The helical site on this FCD domain-containing protein from Nocardia posed a mixed chemical problem: a binder had to cover a large tryptophan ring while accommodating histidines, threonines and positively charged arginines. All structures and binding effects described here are model predictions, not experimental findings.

Target sequence: MTWTELHQRTDIVHTVLARAQVDPNDPGLFAGLPDLDRLFGGVDGLLRALANRWDNHLRVKVEQAEFDGKTLVEAYLELAAEQPALRALLDAHTAIGQTTRDRALAR

Starting antibody Fv: VH: EVQLLESGGGLVQPGGSLRLSCAASGFLIGIYHAMWVRQAPGKGLEWVSGIDPDENHTVYADSVKGRFTISRDNSKNTLYLQMNSLRAEDTAVYYCAYEQGKLGSSYETDIWGQGTMVTVSS VL: DIQMTQSPSTLSASVGDRVTITCRASQSVSNLLAWYQQKPGKAPKLLIYKASNLQSGVPSRFSGSGSGTEFTLTISSLQPDDFATYYCQQSETNPTFGQGTKVEIK

Modelled complex:
């Protein structure tokens, strides 16, 4: 992967999150994304990358929460408040995103 | 005020290791592309490595691939360069730099640290 | 890797002169080219990004032009603060820098 491709991937992520901030169920949520197939392997690949982004940020939040004496649910809710577009997008479009939320909130 | 402070440089024998740190203040690093750039004494600039803001995708110059690892810790607002299997040709001042362009796609590398010196010598 | 070749390697000029530095890429880099200024013991300072965009806070006597394989940095009227080394850098692939152009007082 080249330096330019990292920037192109970030541009796609920011575009989709901006659209999801307005409406995570927008029928055009994934439309007109330059080089989506090459950079992510299509919409499914993009959704997996977004789910991985959530998991990485949650892992950092959980580590911080353990230091601060907070629960997993508190860490999840803090991240959801910080990145609401990402959470809403994952809830609407992936079974993995819904499963992660369900496990965190069941506690 | 925006500032980057590199640390962790020093004298090391060939084959040794060092870890460089780049502590940022005045901005949060979590949405910007970052890089390490080095400059051997009396020589030009050489890009070493780069990292994306959120997915920790990394890119390396061929000269350091397999030996160097770029990473970051957003909670400490700090960028790192782990340098292993050091060679004499790795001797340089190492700069960290960020692209603060507001969408992270501007190729506008406008924030630089002051550099930390790494010397690899027997 | 894309090789970047600057010319001249060293340039002697007087205050008030028009200075032109060129940068040639071994293959097209589109407009993904930056120019930096560096003074001894200091970090590089971004002057121009995407071939022709002047960075905020950089004096308007600096300008960039070109696309593809040939690029030019121009200083319209050299000032004492402009004696430094200048580097081009492409970002079409993994970044590579030119070897530098030292601008010296004559």

Residues are numbered sequentially along each chain, not by an antibody scheme. Initially, heavy-chain H33 and M35 and light-chain P95 lay against target W3, the light-chain CDR3 backbone hydrogen-bonded to target T4, and heavy-chain D54 and E55 paired with target R53 and R9, respectively. This design was the first lead.

## Candidate 1

The heavy-chain substitutions were E to G at position 55, which had formed the salt bridge with target R9, and Y to E at position 107, which had rested on target H7. Bearing both, the binder was predicted to bind less strongly. No reliable pose emerged, so neither substitution could be singled out.

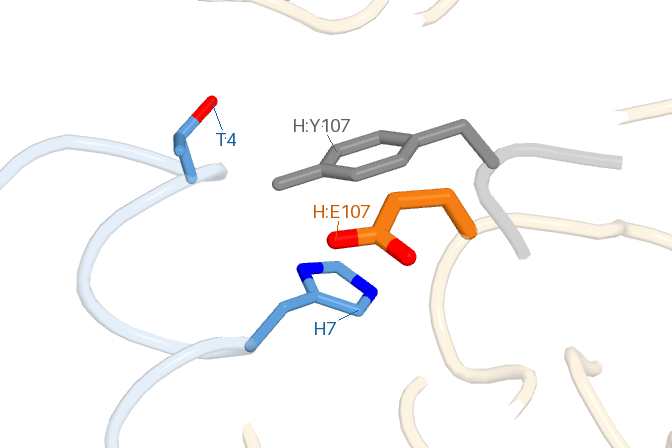
Heavy-chain Y to E at position 107 near target T4 and H7, with the old side chain gray, the new one orange and target residues blue. Only one of the repeated predictions is pictured each time, with dashes for its possible hydrogen bonds; only those that persist from model to model count as bonds in the text.

## Candidate 2

The heavy chain received G to V at position 30, previously without steady contact, and L to Y at position 103, which had grazed target H14. This binder was predicted to outbind the current lead by far, and replaced it. V30 packed against target N56 and H57, and the heavy-chain D54 backbone gained a hydrogen bond to target N56. Y103 still only grazed target H14, making the added nonpolar surface at position 30 the likelier cause.

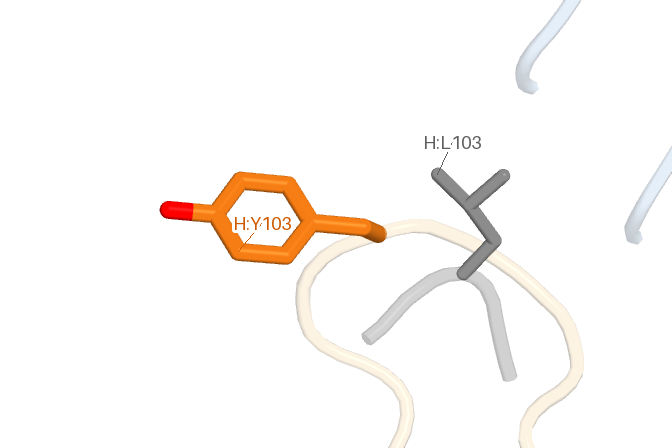
Heavy-chain L to Y at position 103, with no target residue close enough to draw.

## Candidate 3

Heavy-chain P to Y at position 53 accompanied E to H at position 99. The proline had brushed target T10, while the glutamate had packed against and hydrogen-bonded to target H7. Predicted affinity was severely compromised. Without a trustworthy pose, a reshaped CDR2 and the loss of an acidic partner for the histidine both remained possible explanations.

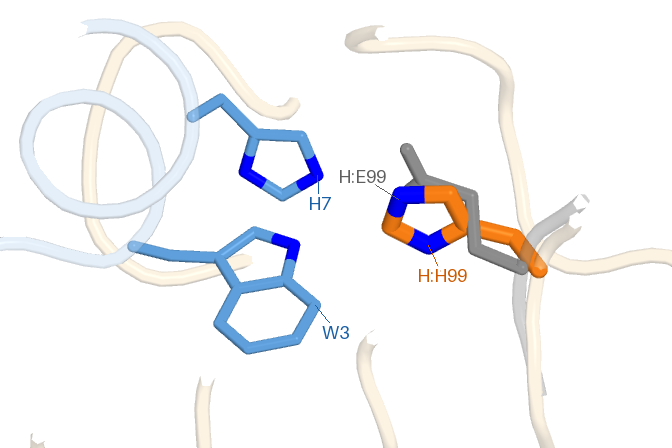
Heavy-chain E to H at position 99 near target W3 and H7, with the variant laid onto the earlier pose.

## Candidate 4

The heavy-chain substitutions were P to D at position 53 and Y to F at position 103, where contact with target T10 and H14, respectively, had been marginal. The computed binding call was weakened relative to the current lead. D53 paired with target R53, but heavy-chain D54 and E55 lost their salt bridges, and F103 made no steady contact. The new charge pair apparently came at its neighbors' expense.

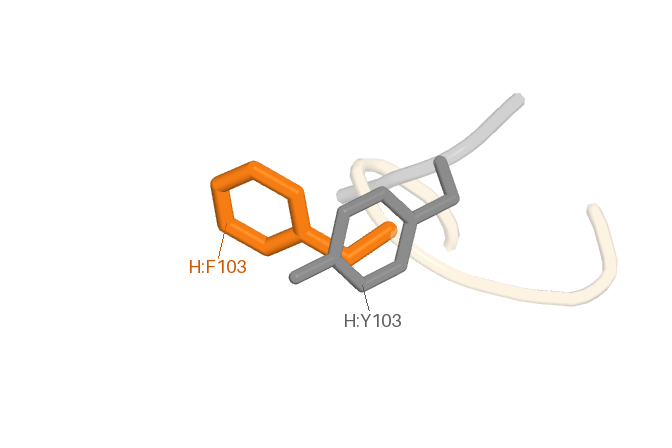
Heavy-chain Y to F at position 103, with no target residue near enough to show.

## Candidate 5

Heavy-chain Y to E at position 107, which had contacted target H7, was combined with light-chain E to G at position 92, whose backbone had bonded to target T4. The predicted outcome for target engagement was essentially no change, and the lead was kept. E107 made no steady contact and G92 only skimmed target T4, suggesting that both original contacts were dispensable here.

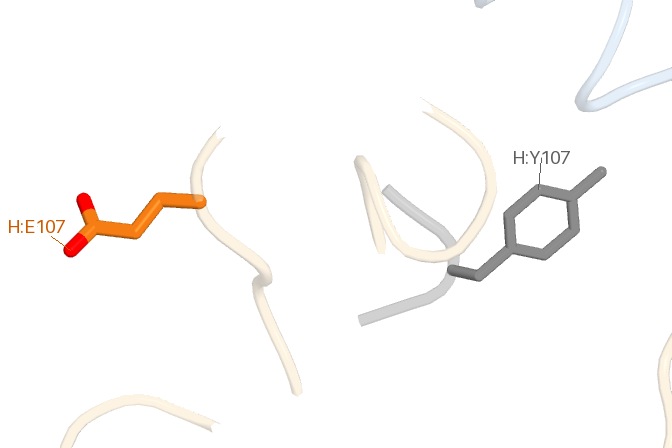
Heavy-chain Y to E at position 107, with the old binder laid onto the new pose and no target residue within drawing range.

## Candidate 6

Heavy-chain V to A at position 30 shortened the side chain lying against target N56 and H57, and light-chain T to R at position 93 replaced one grazing target W3 and T4. With these, the binder's predicted hold loosened greatly. A30 scarcely reached target H57, while R93 remained peripheral. Lost packing was the probable cause, although the added charge could have contributed.

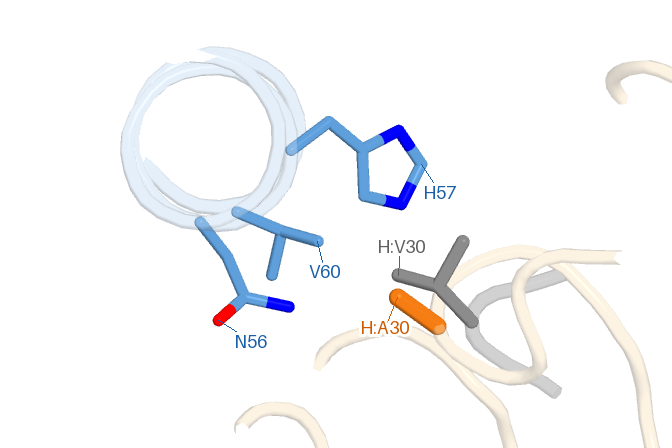
Heavy-chain V to A at position 30 beside target N56, H57 and V60.

## Candidate 7

Heavy-chain E to R at position 55 came with light-chain S to L at position 91. The glutamate had paired with target R9 and touched A49; the serine backbone had bonded to target T4. Bearing these, the binder was expected to bind much less strongly. L91 kept its bond and reached target W3. R55 hydrogen-bonded to target N56 but sat near target R59, so repulsion plausibly replaced attraction.

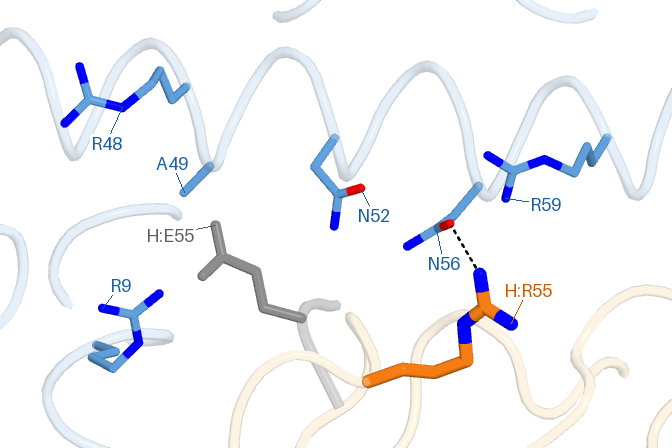
Heavy-chain E to R at position 55 among target R9, R48, A49, N52, N56 and R59.

## Candidate 8

Heavy-chain I to D at position 31 and light-chain T to S at position 93 altered residues that had only brushed the target, at H57 and at W3 and T4, respectively. This binder outbound the current lead in the prediction and succeeded it. D31 formed a salt bridge with target R53 and a hydrogen bond to target H57, while S93 stayed marginal. The carboxylate probably suited this basic, polar patch better than a hydrocarbon.

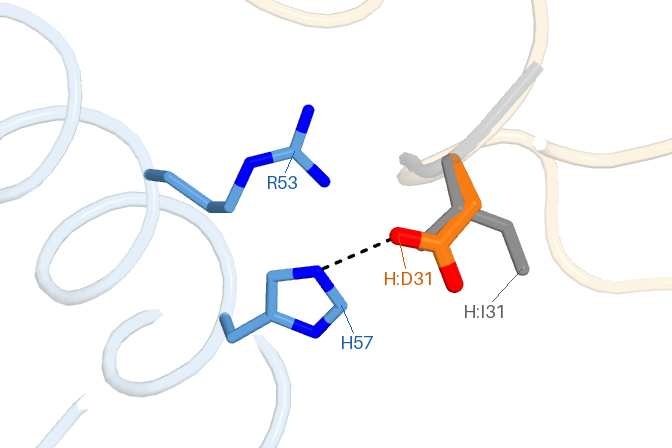
Heavy-chain I to D at position 31 beside target R53 and H57.

## Candidate 9

The heavy chain received G to D at position 50, which had grazed target W3, and S to Q at position 105, which had made a backbone hydrogen bond with target D11. Modelled affinity was compromised. D50 packed against target W3 and Q105 against target H14, but the D11 bond disappeared, as did packing of heavy-chain H33 on target W3 and heavy-chain E99 on target H7. The larger residues may have displaced established contacts.

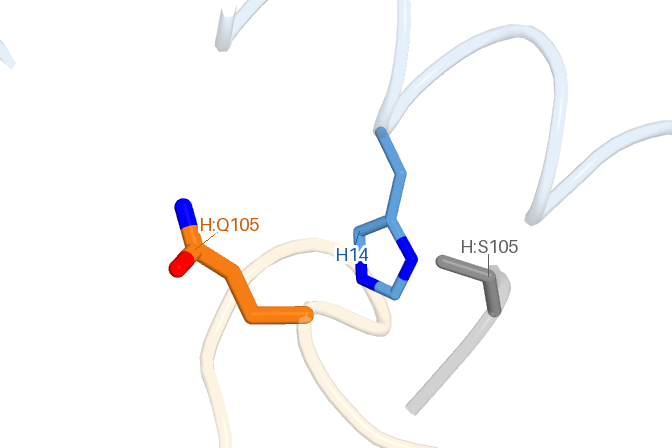
Heavy-chain S to Q at position 105 near target H14, with the old binder laid onto the new pose.

## Candidate 10

Heavy-chain H to N at position 33 accompanied light-chain E to Q at position 92. The histidine had spanned target W3, H7 and T10, hydrogen-bonding to the last; the glutamate backbone had bonded to target T4. The predicted binding call was weaker than for the current lead. Q92 preserved its bond, but N33 touched only target W3, and heavy-chain CDR3 lost contacts with target D11 and H14. Asparagine seemed too small to replace the ring.

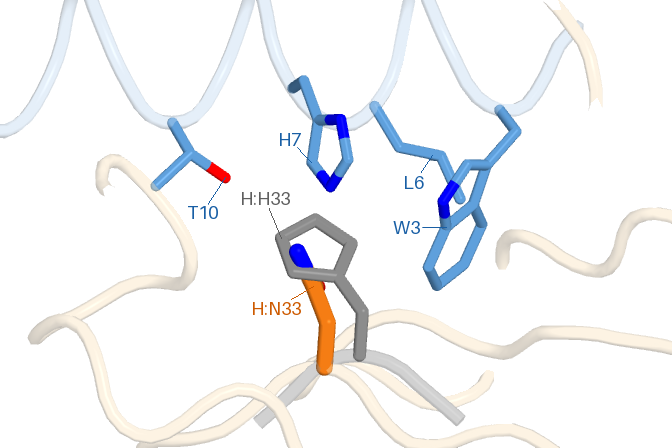
Heavy-chain H to N at position 33 beside target W3, L6, H7 and T10.

## Candidate 11

The heavy-chain substitutions were V to I at position 59, which had covered target T2, W3 and L6, and Y to L at position 103, by now packed against target H14. The computed outcome was no appreciable change, and neither was retained. I59 traded target W3 for M1, and L103 barely reached target H14. Heavy-chain CDR3 also lost backbone bonds to target D11 and H14, suggesting that this edge contributed little.

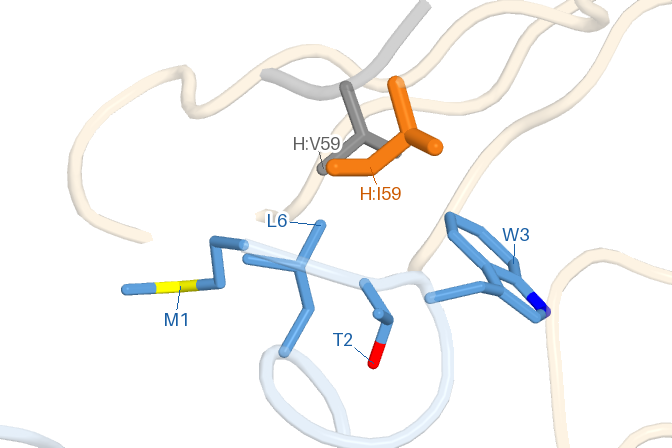
Heavy-chain V to I at position 59 beside target M1, T2, W3 and L6.

## Candidate 12

Heavy-chain A to T at position 34, marginally touching target W3, was paired with light-chain S to R at position 91, backbone-bonded to target T4. With these, the modelled hold was about unchanged, and the lead stood. Both positions kept their contacts, while heavy-chain E99 shifted its packing from target H7 to W3. Position 91 presumably tolerated arginine because it bound through its backbone.

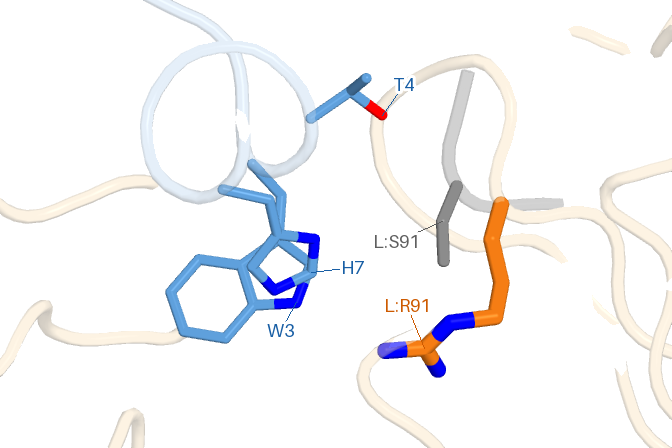
Light-chain S to R at position 91 near target W3, T4 and H7.

## Candidate 13

The heavy chain received V to G at position 30, which had packed against target N56 and H57, and Y to S at position 107, which had contacted target H7. Bearing both, the binder was predicted to bind far less strongly. Neither new residue made steady contact. Because candidate 5 had tolerated losing the tyrosine, the missing valine was the likelier cause.

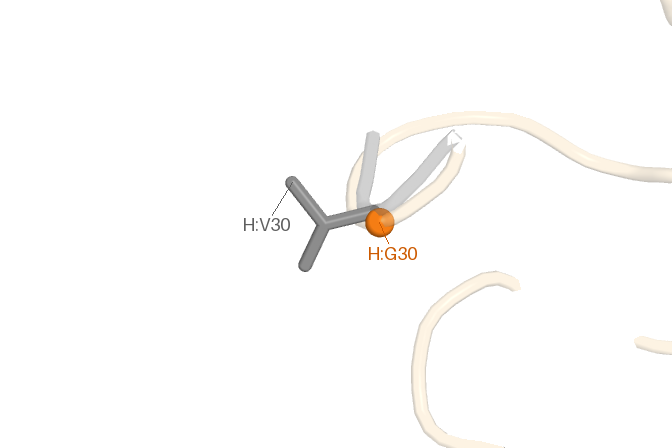
Heavy-chain V to G at position 30, with the old binder laid onto the new pose and no target residue close enough to draw.

## Candidate 14

Heavy-chain G to H at position 104, lightly touching target H7, T10 and D11, came with light-chain P to F at position 95, which had rested on target W3. This binder was predicted to underperform the current lead. F95 still met the tryptophan, but H104 made no steady contact, and its neighbors lost interactions with target D11 and H14. The loop may have needed glycine's compactness, or phenylalanine may have been too bulky.

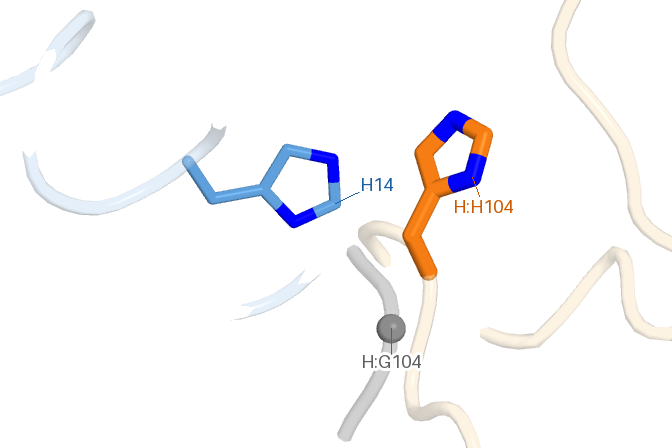
Heavy-chain G to H at position 104 near target H14, with the old binder laid onto the new pose.

## Candidate 15

Heavy-chain N to S at position 56, previously without steady contact, accompanied light-chain P to V at position 95, which had packed against target W3. Predicted affinity improved, and this became the current lead. V95 maintained the packing and S56 grazed target R9. Heavy-chain V30, E55 and H57 gained contacts with target V60, R59 and M1, respectively, the E55 contact being a salt bridge. The interface apparently resettled, but neither substitution could be credited alone.

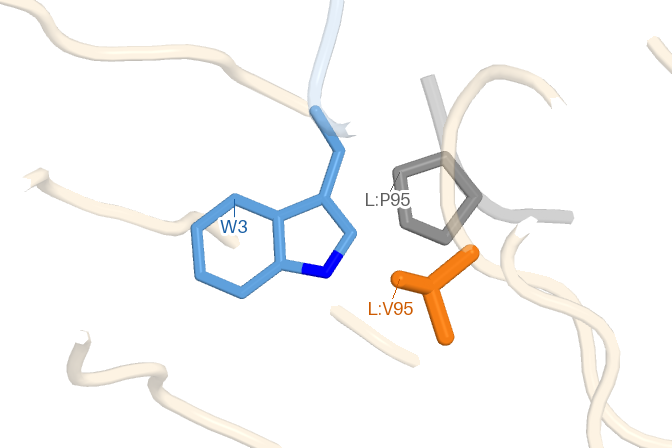
Light-chain P to V at position 95 beside target W3.

## Candidate 16

Heavy-chain H to N at position 57 was combined with light-chain V to I at position 95. The histidine had packed against target M1, L6 and R9, hydrogen-bonding to R9; the valine had contacted target W3. The computed binding call was weakened, and the lead was kept. Packing persisted at both positions, but the R9 bond vanished, along with backbone bonds from light-chain S93 to target W3 and T4. These polar losses probably explained the decline.

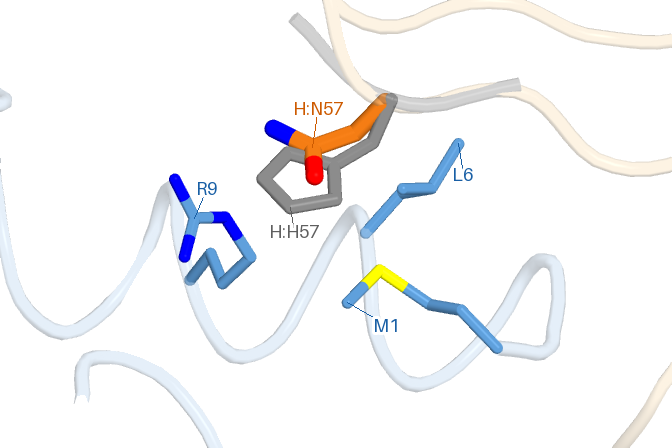
Heavy-chain H to N at position 57 beside target M1, L6 and R9.

## Final design and target preferences

Candidate 15 was the best design overall, predicted to bind far better than the start and with a confidently modelled interface. It carried the substitutions of candidates 2, 8 and 15.

Final sequence: VH: EVQLLESGGGLVQPGGSLRLSCAASGFLIVDYHAMWVRQAPGKGLEWVSGIDPDESHTVYADSVKGRFTISRDNSKNTLYLQMNSLRAEDTAVYYCAYEQGKYGSSYETDIWGQGTMVTVSS VL: DIQMTQSPSTLSASVGDRVTITCRASQSVSNLLAWYQQKPGKAPKLLIYKASNLQSGVPSRFSGSGSGTEFTLTISSLQPDDFATYYCQQSESNVTFGQGTKVEIK

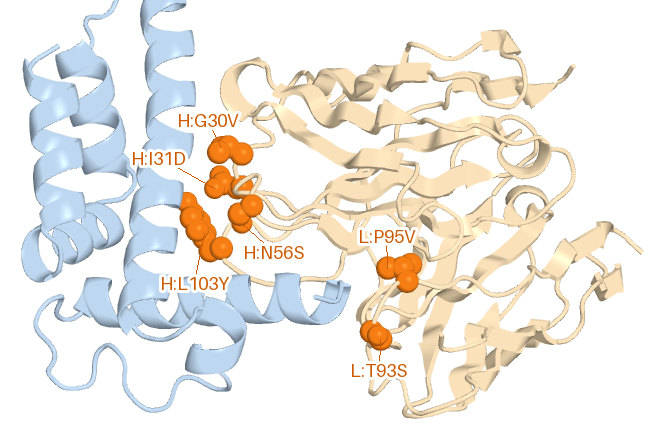
The final complex, with the target pale blue, the binder pale orange and side chains differing from the start as orange spheres.

Although substitutions were always paired, the predictions most consistently favored valine over alanine or glycine at heavy-chain position 30, against target N56, H57 and V60. They also favored acidic residues at heavy-chain positions 31 and 55, facing target R53 and R59, and retention of heavy-chain H33, H57 and E99, which combined packing with hydrogen bonds along target residues 1 to 10. Target W3 was best served by a compact valine at light-chain position 95, with the preceding backbone bonding to target W3 and T4.

Heavy-chain positions 103 and 107 and light-chain position 91 appeared more permissive. The predictions argued against shrinking heavy-chain position 30, placing positive charge near the target arginines, replacing heavy-chain P53, or enlarging heavy-chain G50, G104 and S105.